Antibody mutations at the interface with mouse UPF0598 protein C8orf82 homolog

Target, UPF0598 protein C8orf82 homolog from Mus musculus: MWPPSGAVRNLALVLARSQRARTCSGVERVSYTQGQSPEPRTREYFYYVDHQGQLFLDDSKMKNFITCFKDLQFLVTFFSRLRPNHSGRYEASFPFLSLCGRERNFLRCEDRPVVFTHLLASDSESPRLSYCGGGEALAIPFEPARLLPLAANGRLYHPAPERAGGVGLVRSALAFELSACFEYGPSSPTVPSHVHWQGRRIALTMDLAPLLPAAPPP

Starting antibody Fv, with heavy (HC) and light (LC) chains each numbered sequentially: VH: QVQLVQPGAEVKKPGTSVKLSCKASGYTFTSYWMHWVRQAPGQGLEWIGEINPSGGWKNYNQKFKGRATLTVDKSTSTAYMELSSLRSEDTAVYYCAKEPGWSSAYKSYGMDVWGQGTLLTVSS VL: DIVMTQSPDSLAMSLGERVTLNCKASQSVDTWVSWYQQKPGQSPKLLIYWASNLESGVPDRFSGSGSATDFTLTISSVQAEDVADYHCQQYNDWPLTFGQGTKLEIK

Backbone model:
Amino acid sequence: MWPPSGAVRNLALVLARSQRARTCSGVERVSYTQGQSPEPRTREYFYYVDHQGQLFLDDSKMKNFITCFKDLQFLVTFFSRLRPNHSGRYEASFPFLSLCGRERNFLRCEDRPVVFTHLLASDSESPRLSYCGGGEALAIPFEPARLLPLAANGRLYHPAPERAGGVGLVRSALAFELSACFEYGPSSPTVPSHVHWQGRRIALTMDLAPLLPAAPPP
Amino acid sequence: QVQLVQPGAEVKKPGTSVKLSCKASGYTFTSYWMHWVRQAPGQGLEWIGEINPSGGWKNYNQKFKGRATLTVDKSTSTAYMELSSLRSEDTAVYYCAKEPGWSSAYKSYGMDVWGQGTLLTVSS
Amino acid sequence: DIVMTQSPDSLAMSLGERVTLNCKASQSVDTWVSWYQQKPGQSPKLLIYWASNLESGVPDRFSGSGSATDFTLTISSVQAEDVADYHCQQYNDWPLTFGQGTKLEIK
Repeated sequence: MWPPSGAVRNLALVLARSQRARTCSGVERVSYTQGQSPEPRTREYFYYVDHQGQLFLDDSKMKNFITCFKDLQFLVTFFSRLRPNHSGRYEASFPFLSLCGRERNFLRCEDRPVVFTHLLASDSESPRLSYCGGGEALAIPFEPARLLPLAANGRLYHPAPERAGGVGLVRSALAFELSACFEYGPSSPTVPSHVHWQGRRIALTMDLAPLLPAAPPP
Repeated sequence: QVQLVQPGAEVKKPGTSVKLSCKASGYTFTSYWMHWVRQAPGQGLEWIGEINPSGGWKNYNQKFKGRATLTVDKSTSTAYMELSSLRSEDTAVYYCAKEPGWSSAYKSYGMDVWGQGTLLTVSS
Repeated sequence: DIVMTQSPDSLAMSLGERVTLNCKASQSVDTWVSWYQQKPGQSPKLLIYWASNLESGVPDRFSGSGSATDFTLTISSVQAEDVADYHCQQYNDWPLTFGQGTKLEIK
């Protein structure tokens, strides 16, 4: 659906951009033990979030909708305390960290740590996007002008909390619904220029493009 | 089924040591933290410490550091708590308790399985 | 050490009554609180974890709530088998600490 998100980038820049996906979805196998306590008063756990916004233990053999965490209180706590991993531990493989009581929770991602799953109708008249199964408790204002279709991987992105990398993935089912609202310019049939939302024609800013890798993670 | 089996009673004199056992069955022993908790007669519960059988990591209540030693034998799935320099105030029921841990998509917390406890009596 | 203070120390209730047991932490423990039931002569049994999550196999007349420093365990309709001591416990920081317990009896 989406064309490439710009002109072909030089190979060195594309390779440098694709390495950013490694910081999020890193090396699949890293030596750790769930519940390890290498320092006093700390427990460490290791998690993975997929492109559907489903959270799993990183070492779970089966990762699907049956095996993902569903506890609302846990998901809200986990993602509301998410930050970049600057702990000095596992930074290459687990770019994000959630500090939850005595738990240091490392997170790596298929794409982004924030994955928007639903568009919520709001009694306050502004729609909001909820992410990672958190419902109203994990939701932000929908900004249609800042939707970014990335042609390189066919995915759609939206602003996310700064502490979680500033950019989130729109889940494929939701992205499909929203993509129907795109308008393409005559000089750029592969890159949308506008989105039609609630009877308004809104120019896409494309301001999130510098924050994203040139290629999708596998 | 998950079980933690402890001896029923031990009697010791002050100044001696005791090594209490907790035999685990029905689950992967090395996957879960084990706790030790005591309860003096008519009193509340007091946490002694915890041990991870996989990596041997331990945390102690400072009140017991230097007197309590937690160990495991992975080959027999048995946890041990040794308490030295016994006093009459150490008279209590001593429980081992398993943490549920991280092994499923449904993460649970607390101490979900408890042994029946060993009554330690310290008297001259 | 974080002190967990339970109230009341004991209470006697009629069958079918709603019971509320309180637990106060000396500093914030967020939602890292569990509740245990200890029947006479038995070891503790986990009822509630993470302040409000019901452990598998626990009757749904039990519920928990609270955050930060103030926590409650509620039994919506007391049954005869609910005669026990009830303990709250924080696991936000070391050492792990328990409340002194509340004894529930049927009058």

All structures and effects on binding here are a model's predictions, plausible but not measured.

Does LC T31N improve binding, or is it a liability?

Prediction: Neither; it is neutral. In CDR-L1, LC Thr31 only grazes target Gln73, and asparagine does the same. A few contacts shift elsewhere, but trading one small polar side chain for another seems to matter little here. The starting design remains the incumbent, the best design so far.

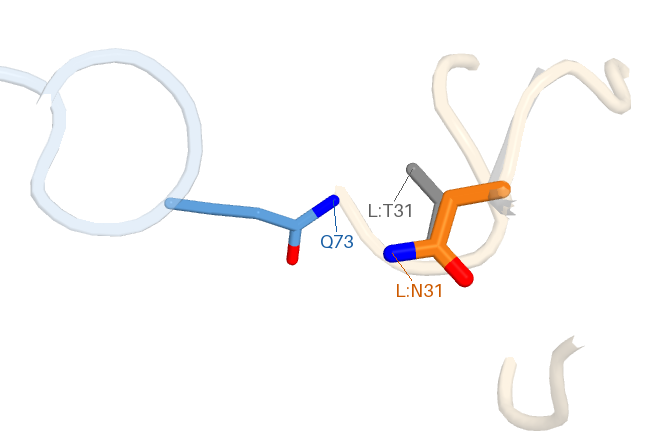
LC T31N beside target Gln73, with the old side chain in gray, the new one in orange and the target in blue. The close-ups each come from a single predicted structure, whose polar contacts are dashed; the discussion ignores those that don't recur across predictions.

Does the LC W32D mutant lose affinity for the target?

Prediction: No, modelled affinity is preserved. LC Trp32, also in CDR-L1, lies against target Cys100, Gly101 and Glu103, whereas the shorter aspartate only brushes the first two. The large ring therefore appears dispensable, though a new contact between LC Leu96 and target Arg102 may compensate. The incumbent stays.

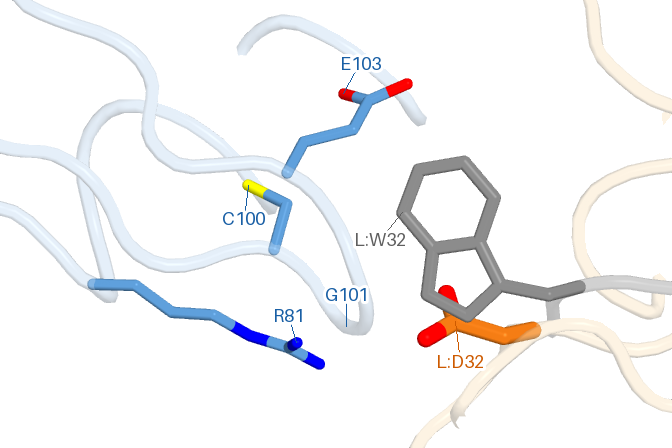
LC W32D with target Arg81, Cys100, Gly101 and Glu103.

How does the HC K107D mutant bind compared with the incumbent?

Prediction: It is expected to bind far more weakly. HC Lys107 in CDR-H3 rests against target Phe69 and Phe74 and forms a salt bridge with target Glu103. Aspartate would shorten that reach and set one negative charge near another. This is a likely explanation, but the mutant cannot be placed reliably on the target. Lysine is retained.

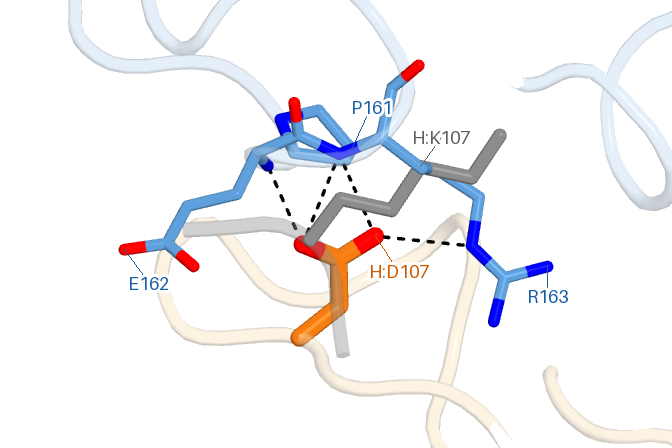
HC K107D, with the old binder overlaid on the new pose, and target Pro161, Glu162 and Arg163.

What does HC K107R do to complex formation?

Prediction: Complex formation is favoured. Arginine keeps the salt bridge to target Glu103 and the contact with Phe74, although it loses Phe69 and approaches the target's like-charged Arg43. Its broad, flat charged group may suit this mixed acidic and aromatic site, but the contacts alone do not explain the gain. This mutant becomes the incumbent.

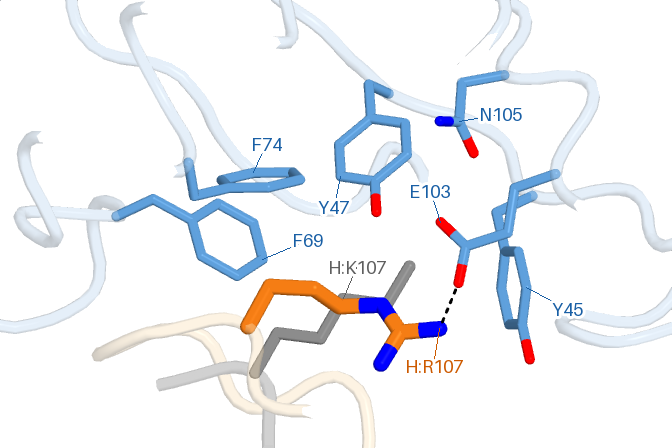
HC K107R among target Tyr45, Tyr47, Phe69, Phe74 and Glu103.

Plainly put, does HC S104Y help or harm binding?

Prediction: It harms modelled binding severely. HC Ser104 in CDR-H3 sits against target Thr67. With tyrosine there is no trustworthy arrangement of the complex to inspect, but a bulky ring may simply not fit where serine does. The mutation is dropped.

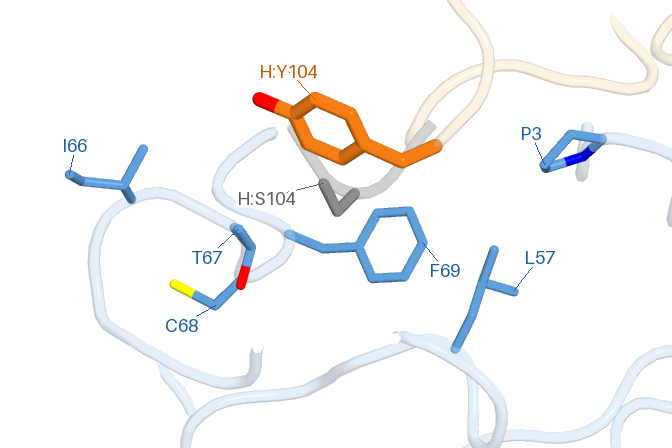
HC S104Y with target Ile66, Thr67, Cys68 and Phe69.

Does HC A105S raise binding?

Prediction: It doesn't; computed binding is flat. HC Ala105 in CDR-H3 makes a backbone-to-backbone hydrogen bond with target Lys70. Serine keeps it and adds another with target Asp71, while hydrogen bonds elsewhere, mostly in CDR-L2, are both lost and gained. These exchanges may cancel out, and the incumbent stands.

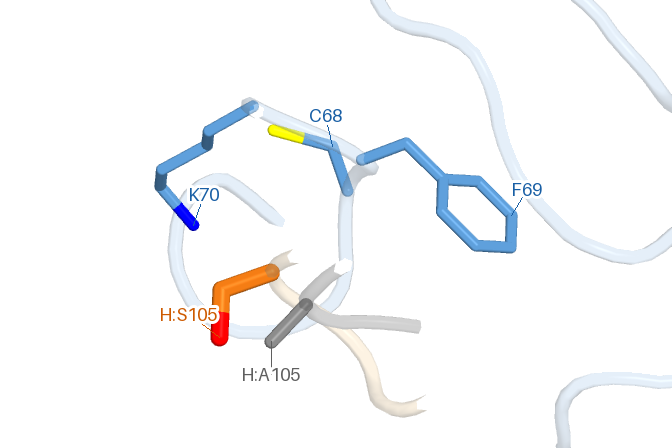
HC A105S with target Cys68, Phe69 and Lys70.

Does HC A105G improve binding, or is it a liability?

Prediction: It greatly improves modelled binding. Glycine makes the same backbone hydrogen bond with target Lys70 as alanine, so the contacts offer no explanation. Lacking a side chain, it may let the loop settle closer or adopt a shape that is awkward for alanine and serine. HC A105G joins HC K107R in the new incumbent.

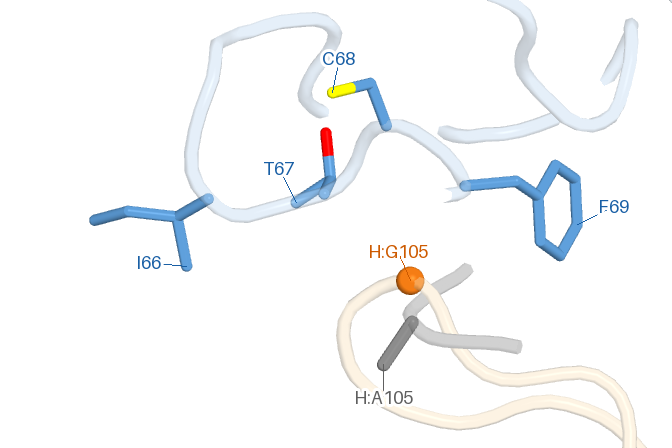
HC A105G with target Ile66, Thr67, Cys68 and Phe69.

Does the mutant combining HC W57T, LC W32F and LC L96Y lose affinity?

Prediction: Yes, a large loss is expected. HC Trp57 in CDR-H2 covers target Thr33, Gln36 and Ser37, while threonine scarcely reaches Ser37. LC Phe32 preserves the contacts with target Cys100 and Gly101. In CDR-L3, LC Tyr96 meets target Arg102 as leucine does and adds a hydrogen bond, but HC Glu50 loses its salt bridge to that arginine. HC Trp33 also lets go of target Gly35 and Ser37. Lost aromatic surface and crowding around the arginine are both plausible causes, and this mutant cannot separate them. None of the three mutations is kept.

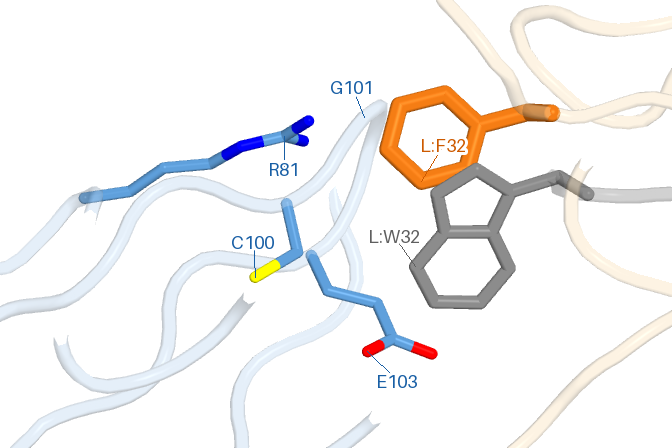
LC W32F with target Arg81, Cys100, Gly101 and Glu103.

How does a mutant with HC G105W, LC W32F and LC N92T bind compared with the incumbent?

Prediction: It is expected to bind more weakly. HC Trp105 keeps the backbone bond to target Lys70, adds a hydrogen bond to the Ile66 backbone and spreads over target Thr67, Cys68 and Phe69. LC Phe32 retains target Cys100 and Gly101 and picks up Thr77. LC Thr92 in CDR-L3 preserves asparagine's backbone bond with target Arg102. Elsewhere, HC Glu99 moves close to the like-charged target Glu103. The added contacts may cost the loop a shape that glycine allows, though no single mutation can be blamed. The incumbent is unchanged.

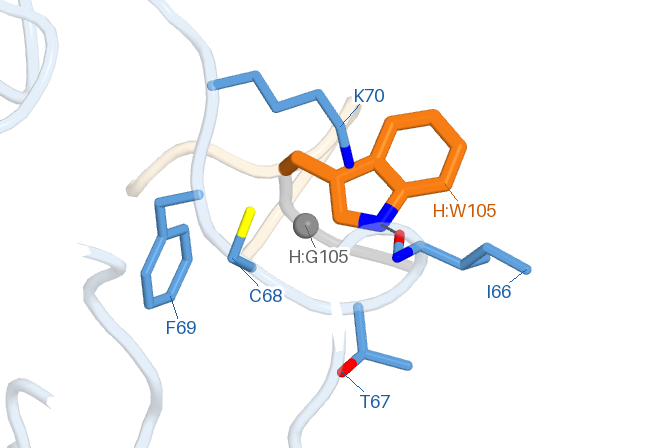
HC G105W along target Ile66 to Lys70.

What do LC W32Y, N53K and N92K together do to complex formation?

Prediction: Complex formation is slightly favoured. LC Tyr32 still lies on target Cys100 and Gly101, and adds hydrogen bonds to target Arg81 and the Gly101 backbone. In CDR-L2, LC Lys53 replaces a hydrogen bond to target Asp71 with a salt bridge and also contacts Gln73. LC Lys92 gives up the backbone bond with target Arg102 and rests against Gly101. Better polar pairing may explain the small gain, but the credit belongs to the set. All three pass into the new incumbent.

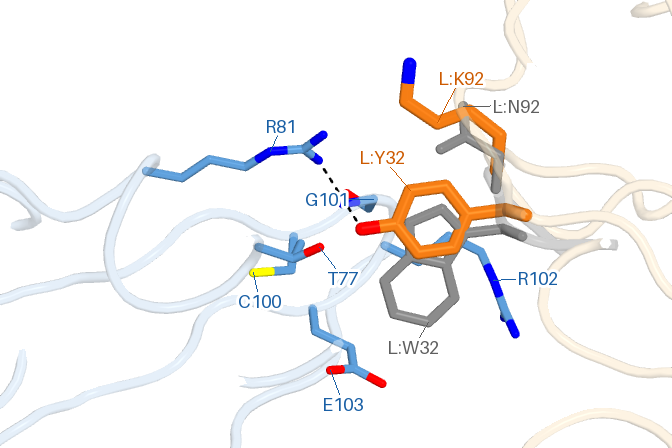
LC W32Y and N92K with target Thr77, Arg81 and Cys100 to Glu103.

Does HC E50P, combined with LC K53N and K92N, help or harm binding?

Prediction: It harms computed binding badly. In the incumbent, HC Glu50 in CDR-H2 forms salt bridges with target Arg43 and Arg102, while LC Lys53 pairs with target Asp71 and LC Lys92 touches target Gly101. The mutant's placement is too uncertain to assign contacts. Both LC mutations restore asparagines that earlier incumbents carry, so suspicion falls on proline, which removes the charge and may distort the backbone. It is not tested alone, however. The whole set is discarded.

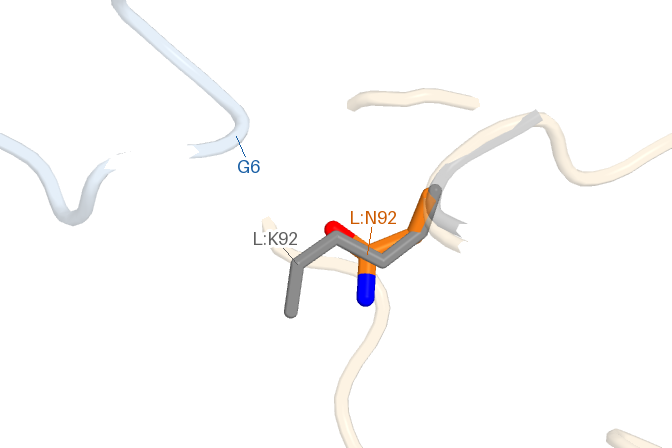
LC K92N, with the old binder overlaid on the new pose, and target Gly6.

Does HC W33D raise binding?

Prediction: It doesn't; modelled binding falls sharply. HC Trp33 in CDR-H1 hydrogen-bonds to the backbone of target Gly35 and presses against Ser37 and Arg43. Aspartate trades these for a salt bridge with target Arg43, while HC Glu99 switches from that arginine to target Arg102. Another acid apparently cannot replace the ring at a site that already has acidic partners. Tryptophan stays.

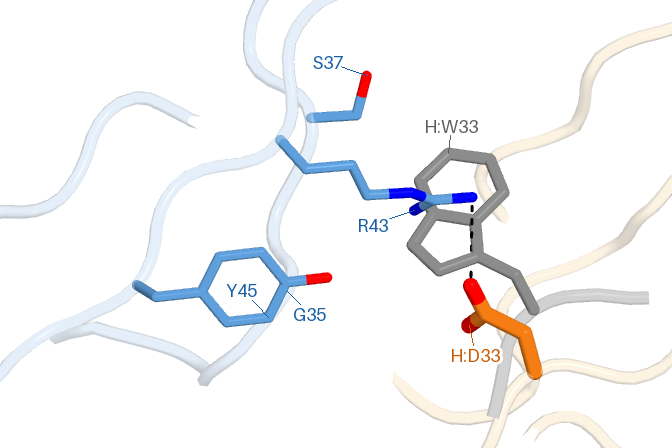
HC W33D with target Gly35, Ser37, Arg43 and Tyr45.

Does LC L96Q improve binding, or is it a liability?

Prediction: It is a liability. LC Leu96 sits against target Arg102, which glutamine hardly reaches. Salt bridges also shift: HC Glu99 gains one to that arginine, HC Glu50 loses its own, and LC Asp30 parts from target Arg81. Leucine's nonpolar surface may help hold target Arg102 in position. The incumbent keeps it.

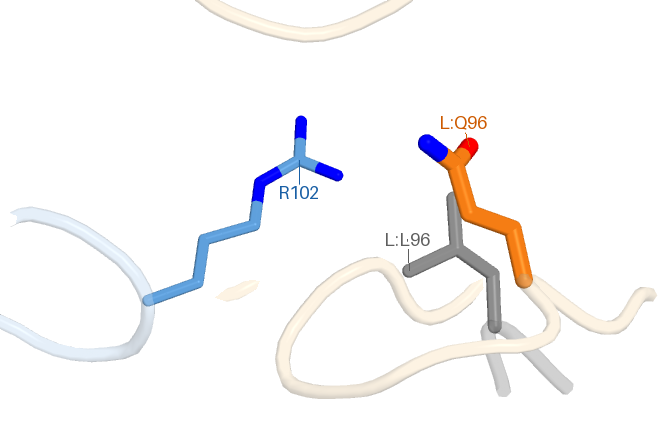
LC L96Q beside target Arg102.

Does the mutant with HC R107E and LC K92N lose affinity?

Prediction: Yes, much of the modelled affinity is lost. The mutations replace the arginine that engages target Phe74 and Glu103 and the lysine that touches target Gly101, and no dependable complex emerges. The two effects are not separated, but the resemblance to HC K107D suggests that an acid at HC position 107 is repelled by target Glu103. Neither mutation is kept.

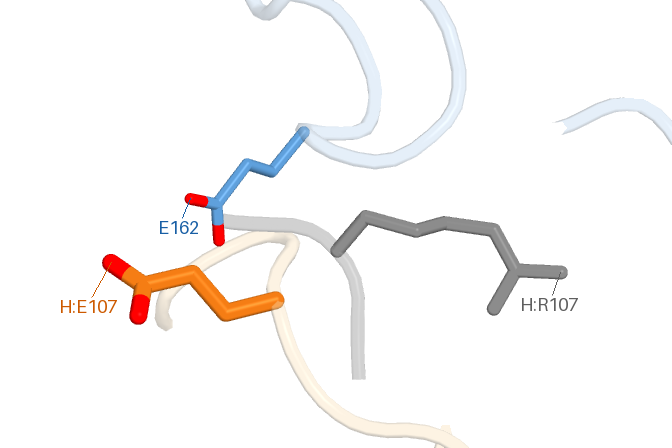
HC R107E, with the old binder overlaid on the new pose, and target Glu162.

The best design overall carries HC A105G and K107R with LC W32Y, N53K and N92K. Its interface is modelled with confidence, and it is predicted to bind far better than the start.

Its sequence: VH: QVQLVQPGAEVKKPGTSVKLSCKASGYTFTSYWMHWVRQAPGQGLEWIGEINPSGGWKNYNQKFKGRATLTVDKSTSTAYMELSSLRSEDTAVYYCAKEPGWSSGYRSYGMDVWGQGTLLTVSS VL: DIVMTQSPDSLAMSLGERVTLNCKASQSVDTYVSWYQQKPGQSPKLLIYWASKLESGVPDRFSGSGSATDFTLTISSVQAEDVADYHCQQYKDWPLTFGQGTKLEIK

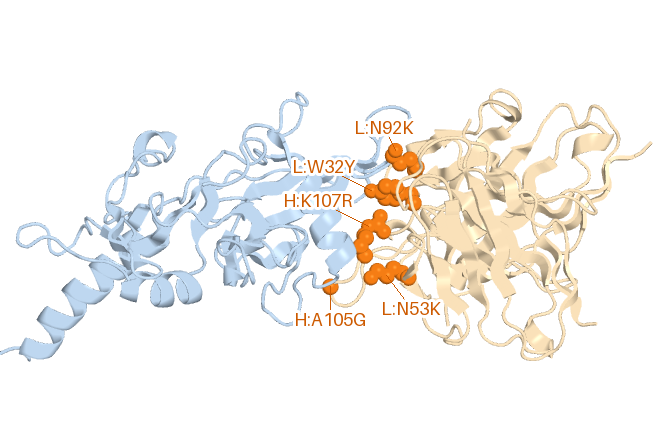
The whole final complex, with the target in pale blue, the binder in pale orange and side chains that differ from the start as orange spheres.

Against this target, the predictions favour a CDR-H3 with small residues along the target's Thr67 to Lys70 loop: serine over tyrosine at HC position 104, and glycine at 105. They also favour a positive charge, preferably arginine, at HC position 107, facing target Glu103 and Phe74.

Around target Arg43 and Arg102, the preferred design combines the acids HC Glu50 and Glu99 with packing from HC Trp33, LC Trp94 and LC Leu96, while HC Trp57 and Trp102 cover nearby surface. Of these, only HC Trp33 and LC Leu96 are tested singly. LC positions 31 and 32 appear tolerant, and LC Tyr32, Lys53 and Lys92 together bring a slight predicted benefit.

The predictions argue against acids at HC positions 33 and 107, bulk at HC position 104 and probably 105, glutamine at LC position 96 and, less certainly, giving up HC Glu50 or Trp57. An added hydrogen bond or salt bridge does not by itself mean better predicted binding.